Target, a DUF3303 domain-containing protein: MGKYLVLWEVDWTKIPIDRKERGIGWNGLVALVKKDIQEGITKDWGAFAGETNGYSIMEASEVELGKALQKYVPFTKFDIKAIATVDQVQEVIDDLKK

Starting binder: MSEEEAERVRRAKRLLYELLTRLAEENGGDLNAAVYFEEAKKISDFAEARGLTPEDVDEVIDEFIEDR

The two are predicted to dock like this:
């Protein structure tokens, strides 16, 4: 079980030119995100500067994370950073004191 | 809205839900972005033909995903 910063970006070349179609696609994507939030794997989510990229905070095993993100591939690309919590950082600090 | 109009909208929403079910099966499962981006034209055309508003479509998609 780990905590991750997930930087997401939708491939704009796969977004429909038609405005109504684009709205349907984005609504579907956001509805999938809402489900992840309801199920607890996603703790926070946000879009930067618009709807083409943003972040989420996810808590899962590496396998659970990979499975959860597959429903967005290939429309969404991910850059994922593992997060050390304050308690985990304290454990490293405590090791330094030995 | 009359009760008859409300029933027509509910029936149209049910038919849209059934369309989403078939599209998801054709695109590898229930919870993936392909249904909504690649099939957006089919969804839009289906909804317009039956008088559903964009808000109606959003509600059906939200419900479909929540059920999965």
């Amino acid at each position: 079980m780990g905590k991750y910063l997930v930087l997401w970006e939708v491939d704009w070349t796969k977004i429909p030119i038609d405005r109504k179609e684009r709205g349907i696609g984005w609504n579907g994507l956001v509805a999938l995100v809402k489900k992840d939030i309801q199920e607890g794997i996603t703790k926070d989510w946000g879009a930067f500067a618009g709807e083409t990229n943003g972040y989420s905070i996810m808590e899962a095993s590496e396998v659970e994370l990979g499975k959860a993100l597959q429903k967005y591939v290939p429309f969404t690309k991910f850059d994922i950073k593992a997060i050390a919590t304050v308690d985990q950082v304290q454990e490293v600090i405590d090791d330094l004191k030995k | 809205m009359s009760e008859e109009e409300a029933e027509r909208v509910r029936r149209a929403k049910r038919l849209l839900y059934e369309l989403l079910t078939r599209l998801a099966e054709e695109n590898g499962g229930d919870l993936n972005a392909a249904v909504y981006f690649e099939e957006a034209k089919k969804i839009s055309d289906f909804a317009e033909a039956r008088g559903l508003t964009p808000e109606d479509v959003d509600e059906v998609i939200d419900e479909f995903i929540e059920d999965r």

The binder's second and third helices lie against the target's helical stretch from K20 to K35. Binder Y36 covers target G25 and G28, F37 reaches target P16, G25, W26, L29 and F75, and I65 rests against target G28, A31, L32 and K35. Binder A33 makes a backbone hydrogen bond with target K71, and E48 forms a salt bridge with target K20.

All structures and binding effects here are computed, and none has been tested experimentally. Below, residues belong to the binder unless marked as the target's. The starting design is the first baseline.

## Y36F/E48D

Y36 lies over target G25 and G28, and E48 pairs with target K20. Carrying Y36F/E48D, the binder is predicted to be stronger than the baseline. Both sets of contacts survive, so they do not explain the gain, though a ring without a hydroxyl may suit the glycine surface. This variant becomes the baseline.

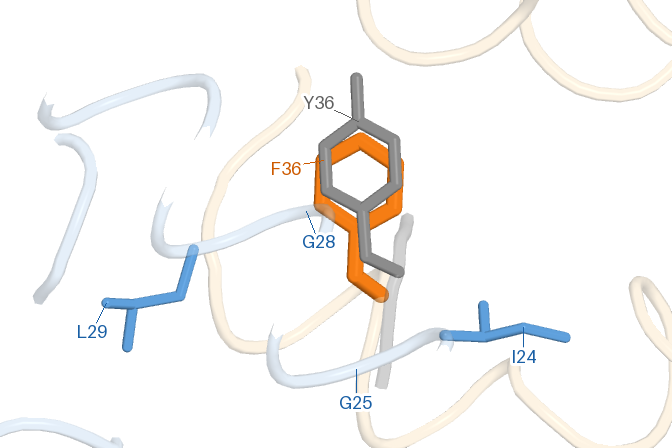
Y36F beside target I24, G25, G28 and L29, with the old side chain gray, the new one orange and target residues blue. Dashes in these pictures mark polar contacts in a single prediction; the description keeps to bonds found in a majority of the models.

## F37L/D62N

F37 contacts target I15, P16, G25, W26 and L29, while D62 grazes target N27 and A31. With F37L/D62N, the modeled complex seems about as tightly bound. L37 trades target P16 and W26 for F75, and N62 stays peripheral. Leucine may supply enough hydrophobic bulk here. The baseline stands.

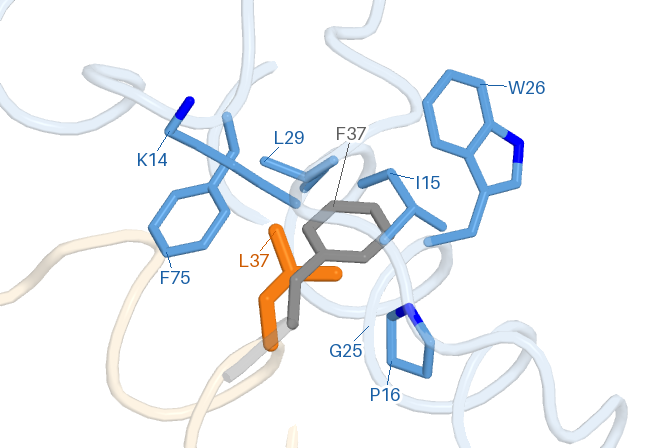
F37L near target I15, P16, G25, W26, L29 and F75.

## F36M/F37W

The neighboring rings F36 and F37 both cover target G25. The F36M/F37W variant is predicted to bind far less strongly. M36 keeps only target G28, while W37 reaches target V10 and F75 but leaves L29. Either losing a flat ring over the glycines or crowding in tryptophan could be responsible.

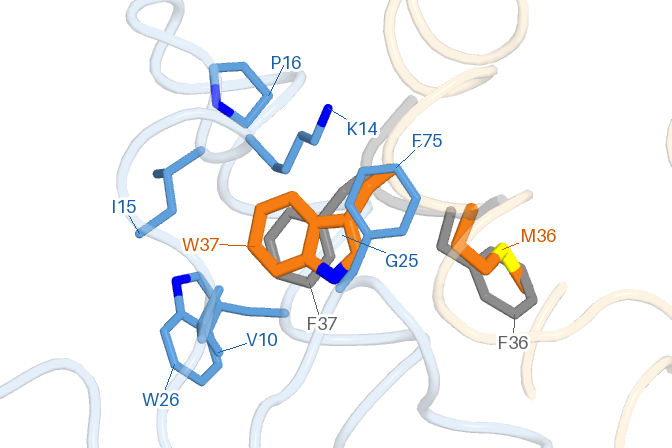
F37W and F36M near target V10, I15, P16, G25, W26 and F75.

## A34S/A40R

A34 touches target F75, and A40 sits against target E21 and I24. The computed verdict on A34S/A40R is a large loss. No reliable bound arrangement emerges, so there are no new contacts to read. Arginine may be too large for the space alanine occupies at 40.

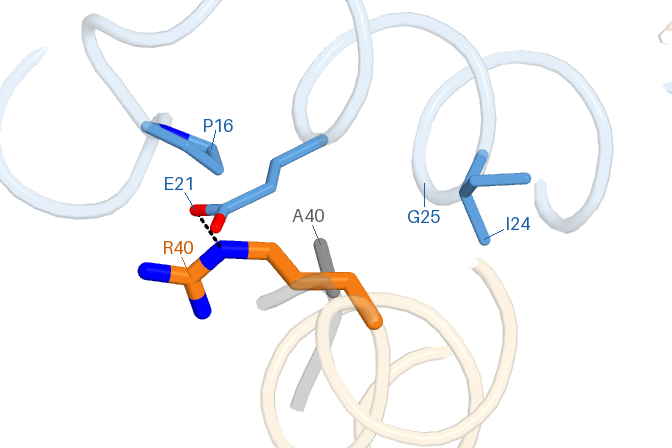
A40R with target P16, E21, I24 and G25.

## K41F/I61Q

K41 lies against target E21, and I61 only brushes target I24, N27, G28 and A31. In the K41F/I61Q variant, predicted recognition of the target is poorer. F41 still meets target E21, and Q61 hydrogen-bonds to target N27 and the I24 backbone. Those bonds may not repay burying a polar group, or removing a positive charge beside a glutamate.

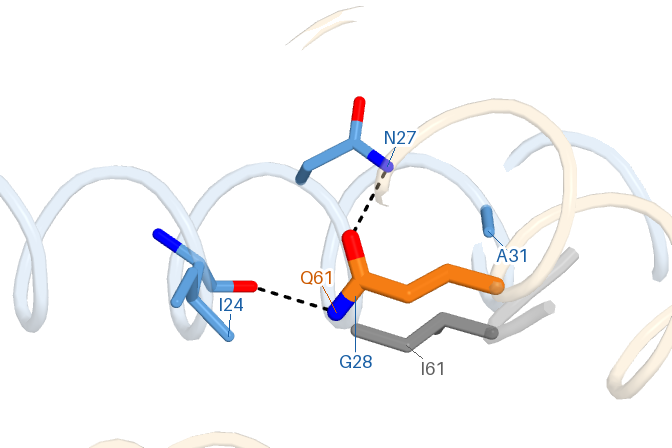
I61Q near target I24, N27, G28 and A31.

## A34R/R68I

A34 rests on target F75, and the terminal R68 makes slight contact with target K35. Carrying A34R/R68I, the binder is expected to be weaker than the baseline. Both new residues keep the same partners, leaving the loss unexplained.

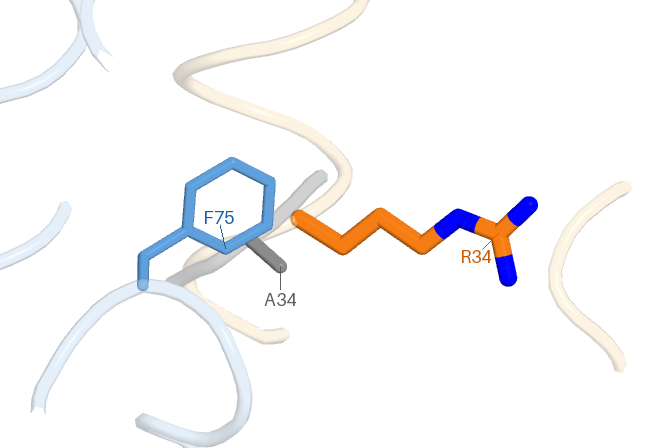
A34R beside target F75.

## D62M/I65Q

D62 skims target N27 and A31, while I65 fits against target A31, L32 and K35. With D62M/I65Q, the modeled complex seems much more loosely bound. M62 settles against target A31 and K34, but Q65 retains only L32 and a backbone hydrogen bond to K35. E66 also loses its backbone bond to target K35. A polar amide plausibly suits this nonpolar patch poorly.

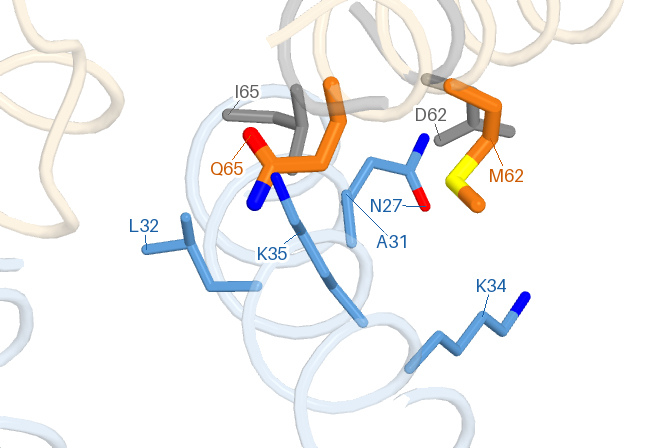
I65Q and D62M near target N27, A31, L32, K34 and K35.

## N32D/E66R

N32 leans on target K71, and E66 hydrogen-bonds to target Q38 and, through the backbone, to K35. The N32D/E66R variant is predicted to bind about as strongly. D32 stays against target K71 without forming a salt bridge, and R66 gives up both bonds. They may be dispensable, unless the two mutations offset each other. The baseline is unchanged.

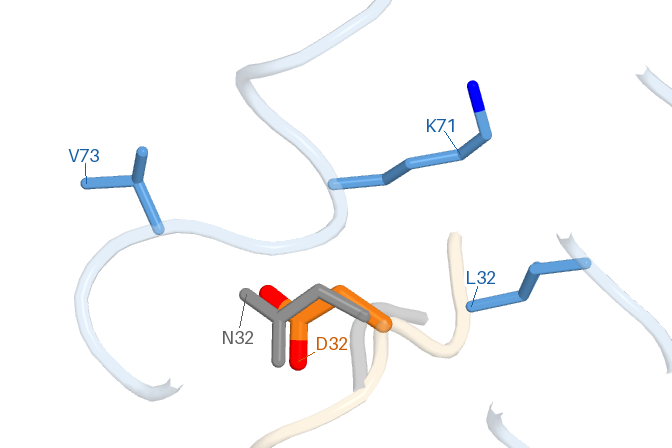
N32D near target L32, K71 and V73.

## A33R/R68P

A33 touches target Y72 and bonds backbone to backbone with target K71, while R68 grazes target K35. For A33R/R68P, the computed verdict is a large loss. The model finds no dependable placement for the binder. Such a close backbone approach probably leaves little room for arginine at 33, although the proline may contribute.

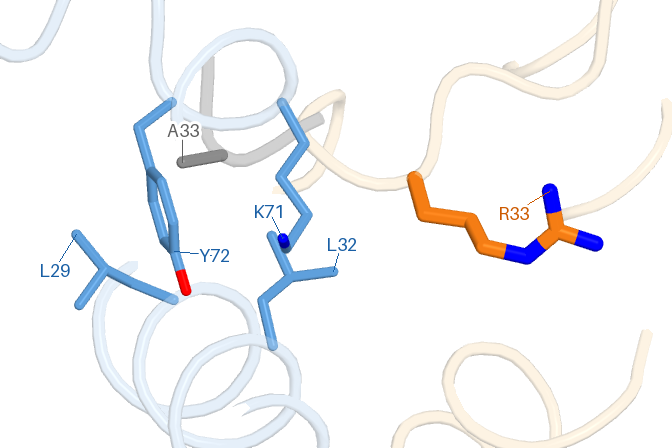
A33R, laid onto the earlier design's pose, with target L29, L32, K71 and Y72.

## P54M/I65V

P54, in the third helix, has no lasting target contact, and I65 covers target A31, L32 and K35. In the P54M/I65V variant, predicted recognition is better. M54 reaches target K20 and I24, while V65 keeps the same neighbors, though without the backbone bond to K35 in this model. Methionine likely extends the nonpolar interface, but valine's share cannot be separated. This variant becomes the baseline.

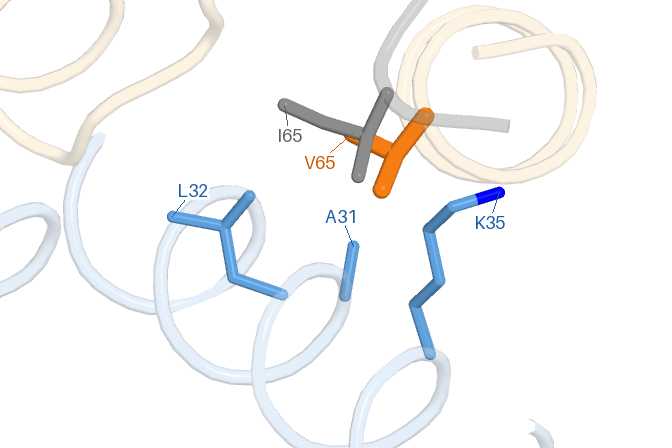
I65V beside target A31, L32 and K35.

## A40L/D62S

A40 faces target E21 and I24, and D62 lightly touches target N27, A31 and K34. Carrying A40L/D62S, the binder is predicted to be far weaker than the baseline. L40 adds target G25 and S62 remains marginal, but F37 loses target I15 and P16, and A34 loses target F75. As suspected for arginine, extra bulk at 40 may push the second helix out of position.

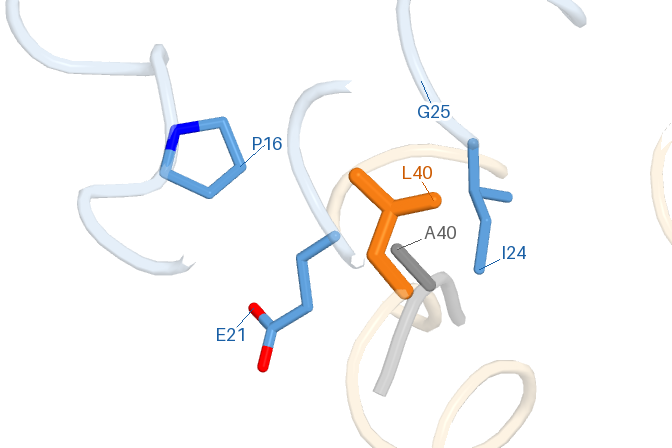
A40L near target P16, E21, I24 and G25.

## A34S/R68N

A34 sits on target F75, and R68 hardly engages target K35. With A34S/R68N, the modeled complex seems more tightly bound. S34 keeps its contact, and N68 gains a backbone hydrogen bond to target K35 as E66 loses one. Removing a positive charge near that lysine might help, though R68I did so too in a variant that fared worse. Serine's tolerance here points to arginine in the A34S/A40R loss. This variant becomes the baseline.

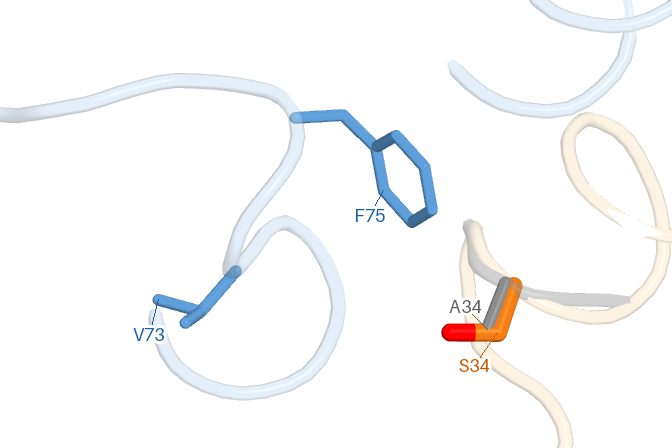
A34S beside target V73 and F75.

## K41R/D58A

K41 contacts target E21, and D58 contacts target N27. The K41R/D58A variant is expected to bind about as strongly. R41 forms a salt bridge with target E21, while A58 largely withdraws from target N27. The effects may cancel, or both may be small. The baseline stays.

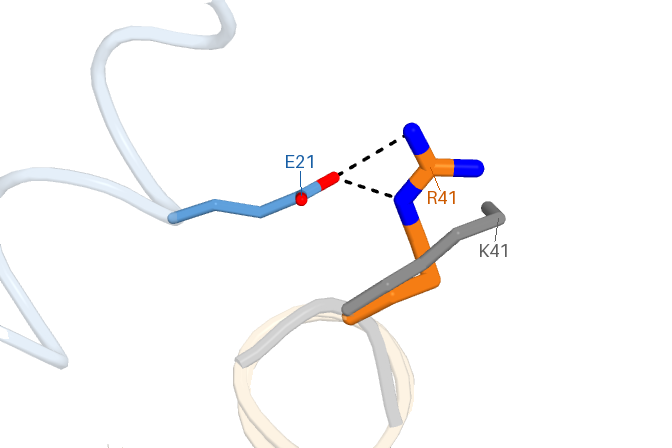
K41R beside target E21.

## F37A/N68P

F37 spans target I15, P16, G25, W26, L29 and F75, and N68 has its backbone bond to target K35. The computed verdict on F37A/N68P is a large loss. A37 reaches only target F75, and P68 drifts out of contact. Emptying the hydrophobic site at 37 is the likeliest cause, though proline is not cleared.

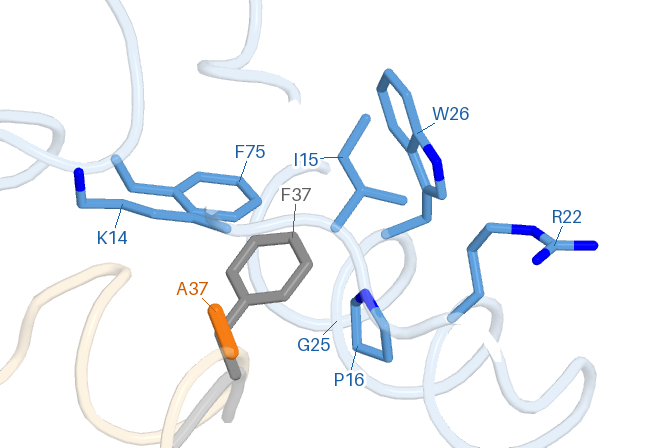
F37A near target I15, P16, R22, G25, W26 and F75.

## L31W/S34Y

L31, in the loop before the second helix, touches target L32, and S34 touches target F75. In the L31W/S34Y variant, predicted recognition is much poorer. W31 only skims target L32 and K71, and Y34 shifts to target P74. These large rings seem unable to settle where the smaller residues fit.

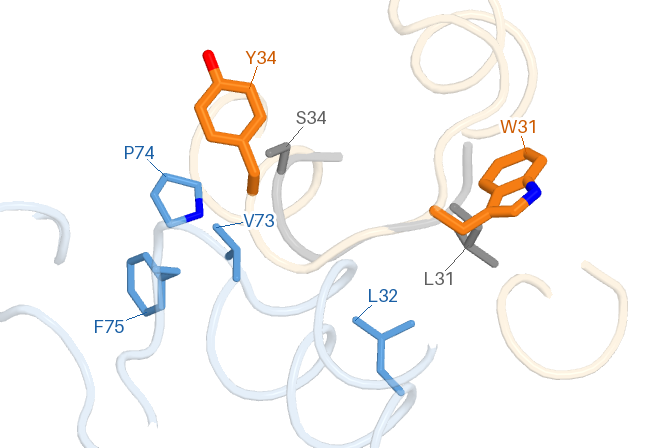
S34Y and L31W near target L32, V73, P74 and F75.

## N32R/A40L

N32 lies against target K71, and A40 against target E21 and I24. Carrying N32R/A40L, the binder is expected to be far weaker than the baseline. No convincing complex forms. Enlarging position 40 again accompanies a large loss, and arginine beside target K71 could add repulsion.

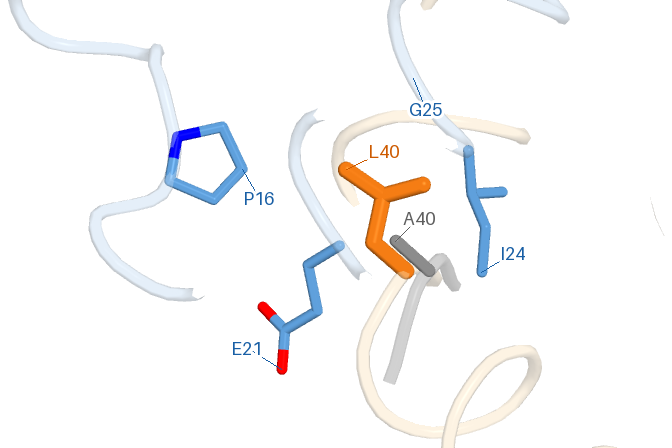
A40L with target P16, E21, I24 and G25.

## E18A/K41R

E18, in the first helix, makes no persistent target contact, while K41 meets target E21. With E18A/K41R, the modeled complex seems about as tightly bound. A18 stays out of the interface, and R41 again forms its salt bridge. This cleaner comparison suggests the bridge adds little, perhaps because water competes for the charges. The baseline is kept.

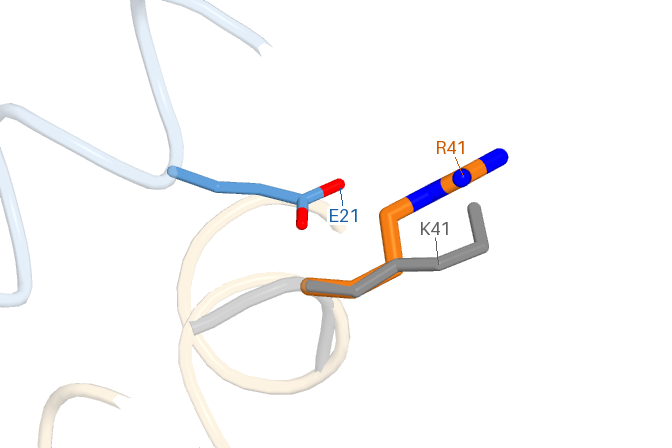
K41R next to target E21.

## A33Y/V65Q

A33 bonds to the backbone of target K71 and touches target F75, while V65 lies on target A31, L32 and K35. The A33Y/V65Q variant is predicted to bind far less strongly. Its placement is too uncertain to assign contacts. Bulk at 33 and glutamine at 65 have each appeared in a large loss before, so either could be responsible.

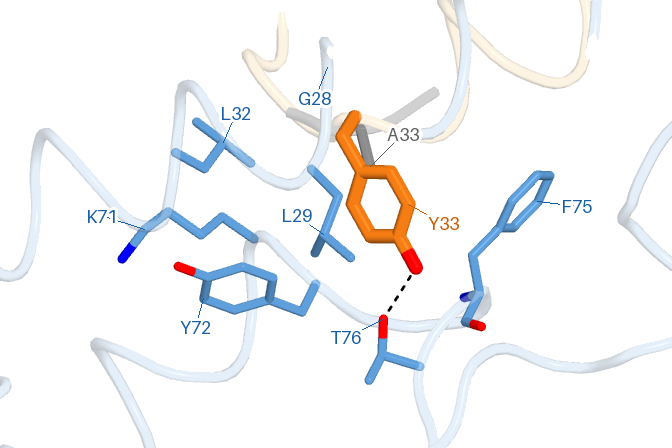
A33Y with target G28, L29, L32, K71, Y72 and F75.

## What the target favors

The best design carries A34S/Y36F/E48D/P54M/I65V/R68N. It is predicted to bind far better than the start, with a confidently modeled interface.

Final binder: MSEEEAERVRRAKRLLYELLTRLAEENGGDLNASVFFEEAKKISDFADARGLTMEDVDEVIDEFVEDN

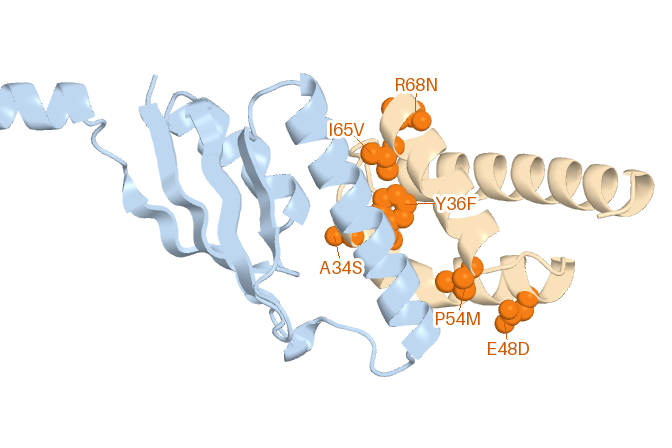
The whole final complex, with the target pale blue, the binder pale orange and side chains that differ from the start as orange spheres.

Because mutations came in pairs, preferences at single positions are inferences. The predictions favor a hydrophobic center: phenylalanine at 36 over target G28, and phenylalanine or leucine at 37 in the site around target I15, G25, L29 and F75. On the third helix, they favor methionine at 54 against target K20 and I24, and a branched nonpolar residue at 65 against target A31, L32 and K35.

Where the binder approaches closely, small residues are preferred: alanine at 33 by target K71, serine or alanine at 34 by target F75, and alanine at 40 by target E21 and I24. Around the rim, the best model has D48 paired with target K20, D62 with target K34, and N68 making a backbone bond to target K35. Lysine and arginine serve about equally at 41, and extra polar bonds do not reliably improve predicted binding.

The predictions argue against bulky side chains at 33, 34 and 40, alanine or tryptophan at 37, glutamine at 65 and proline at 68.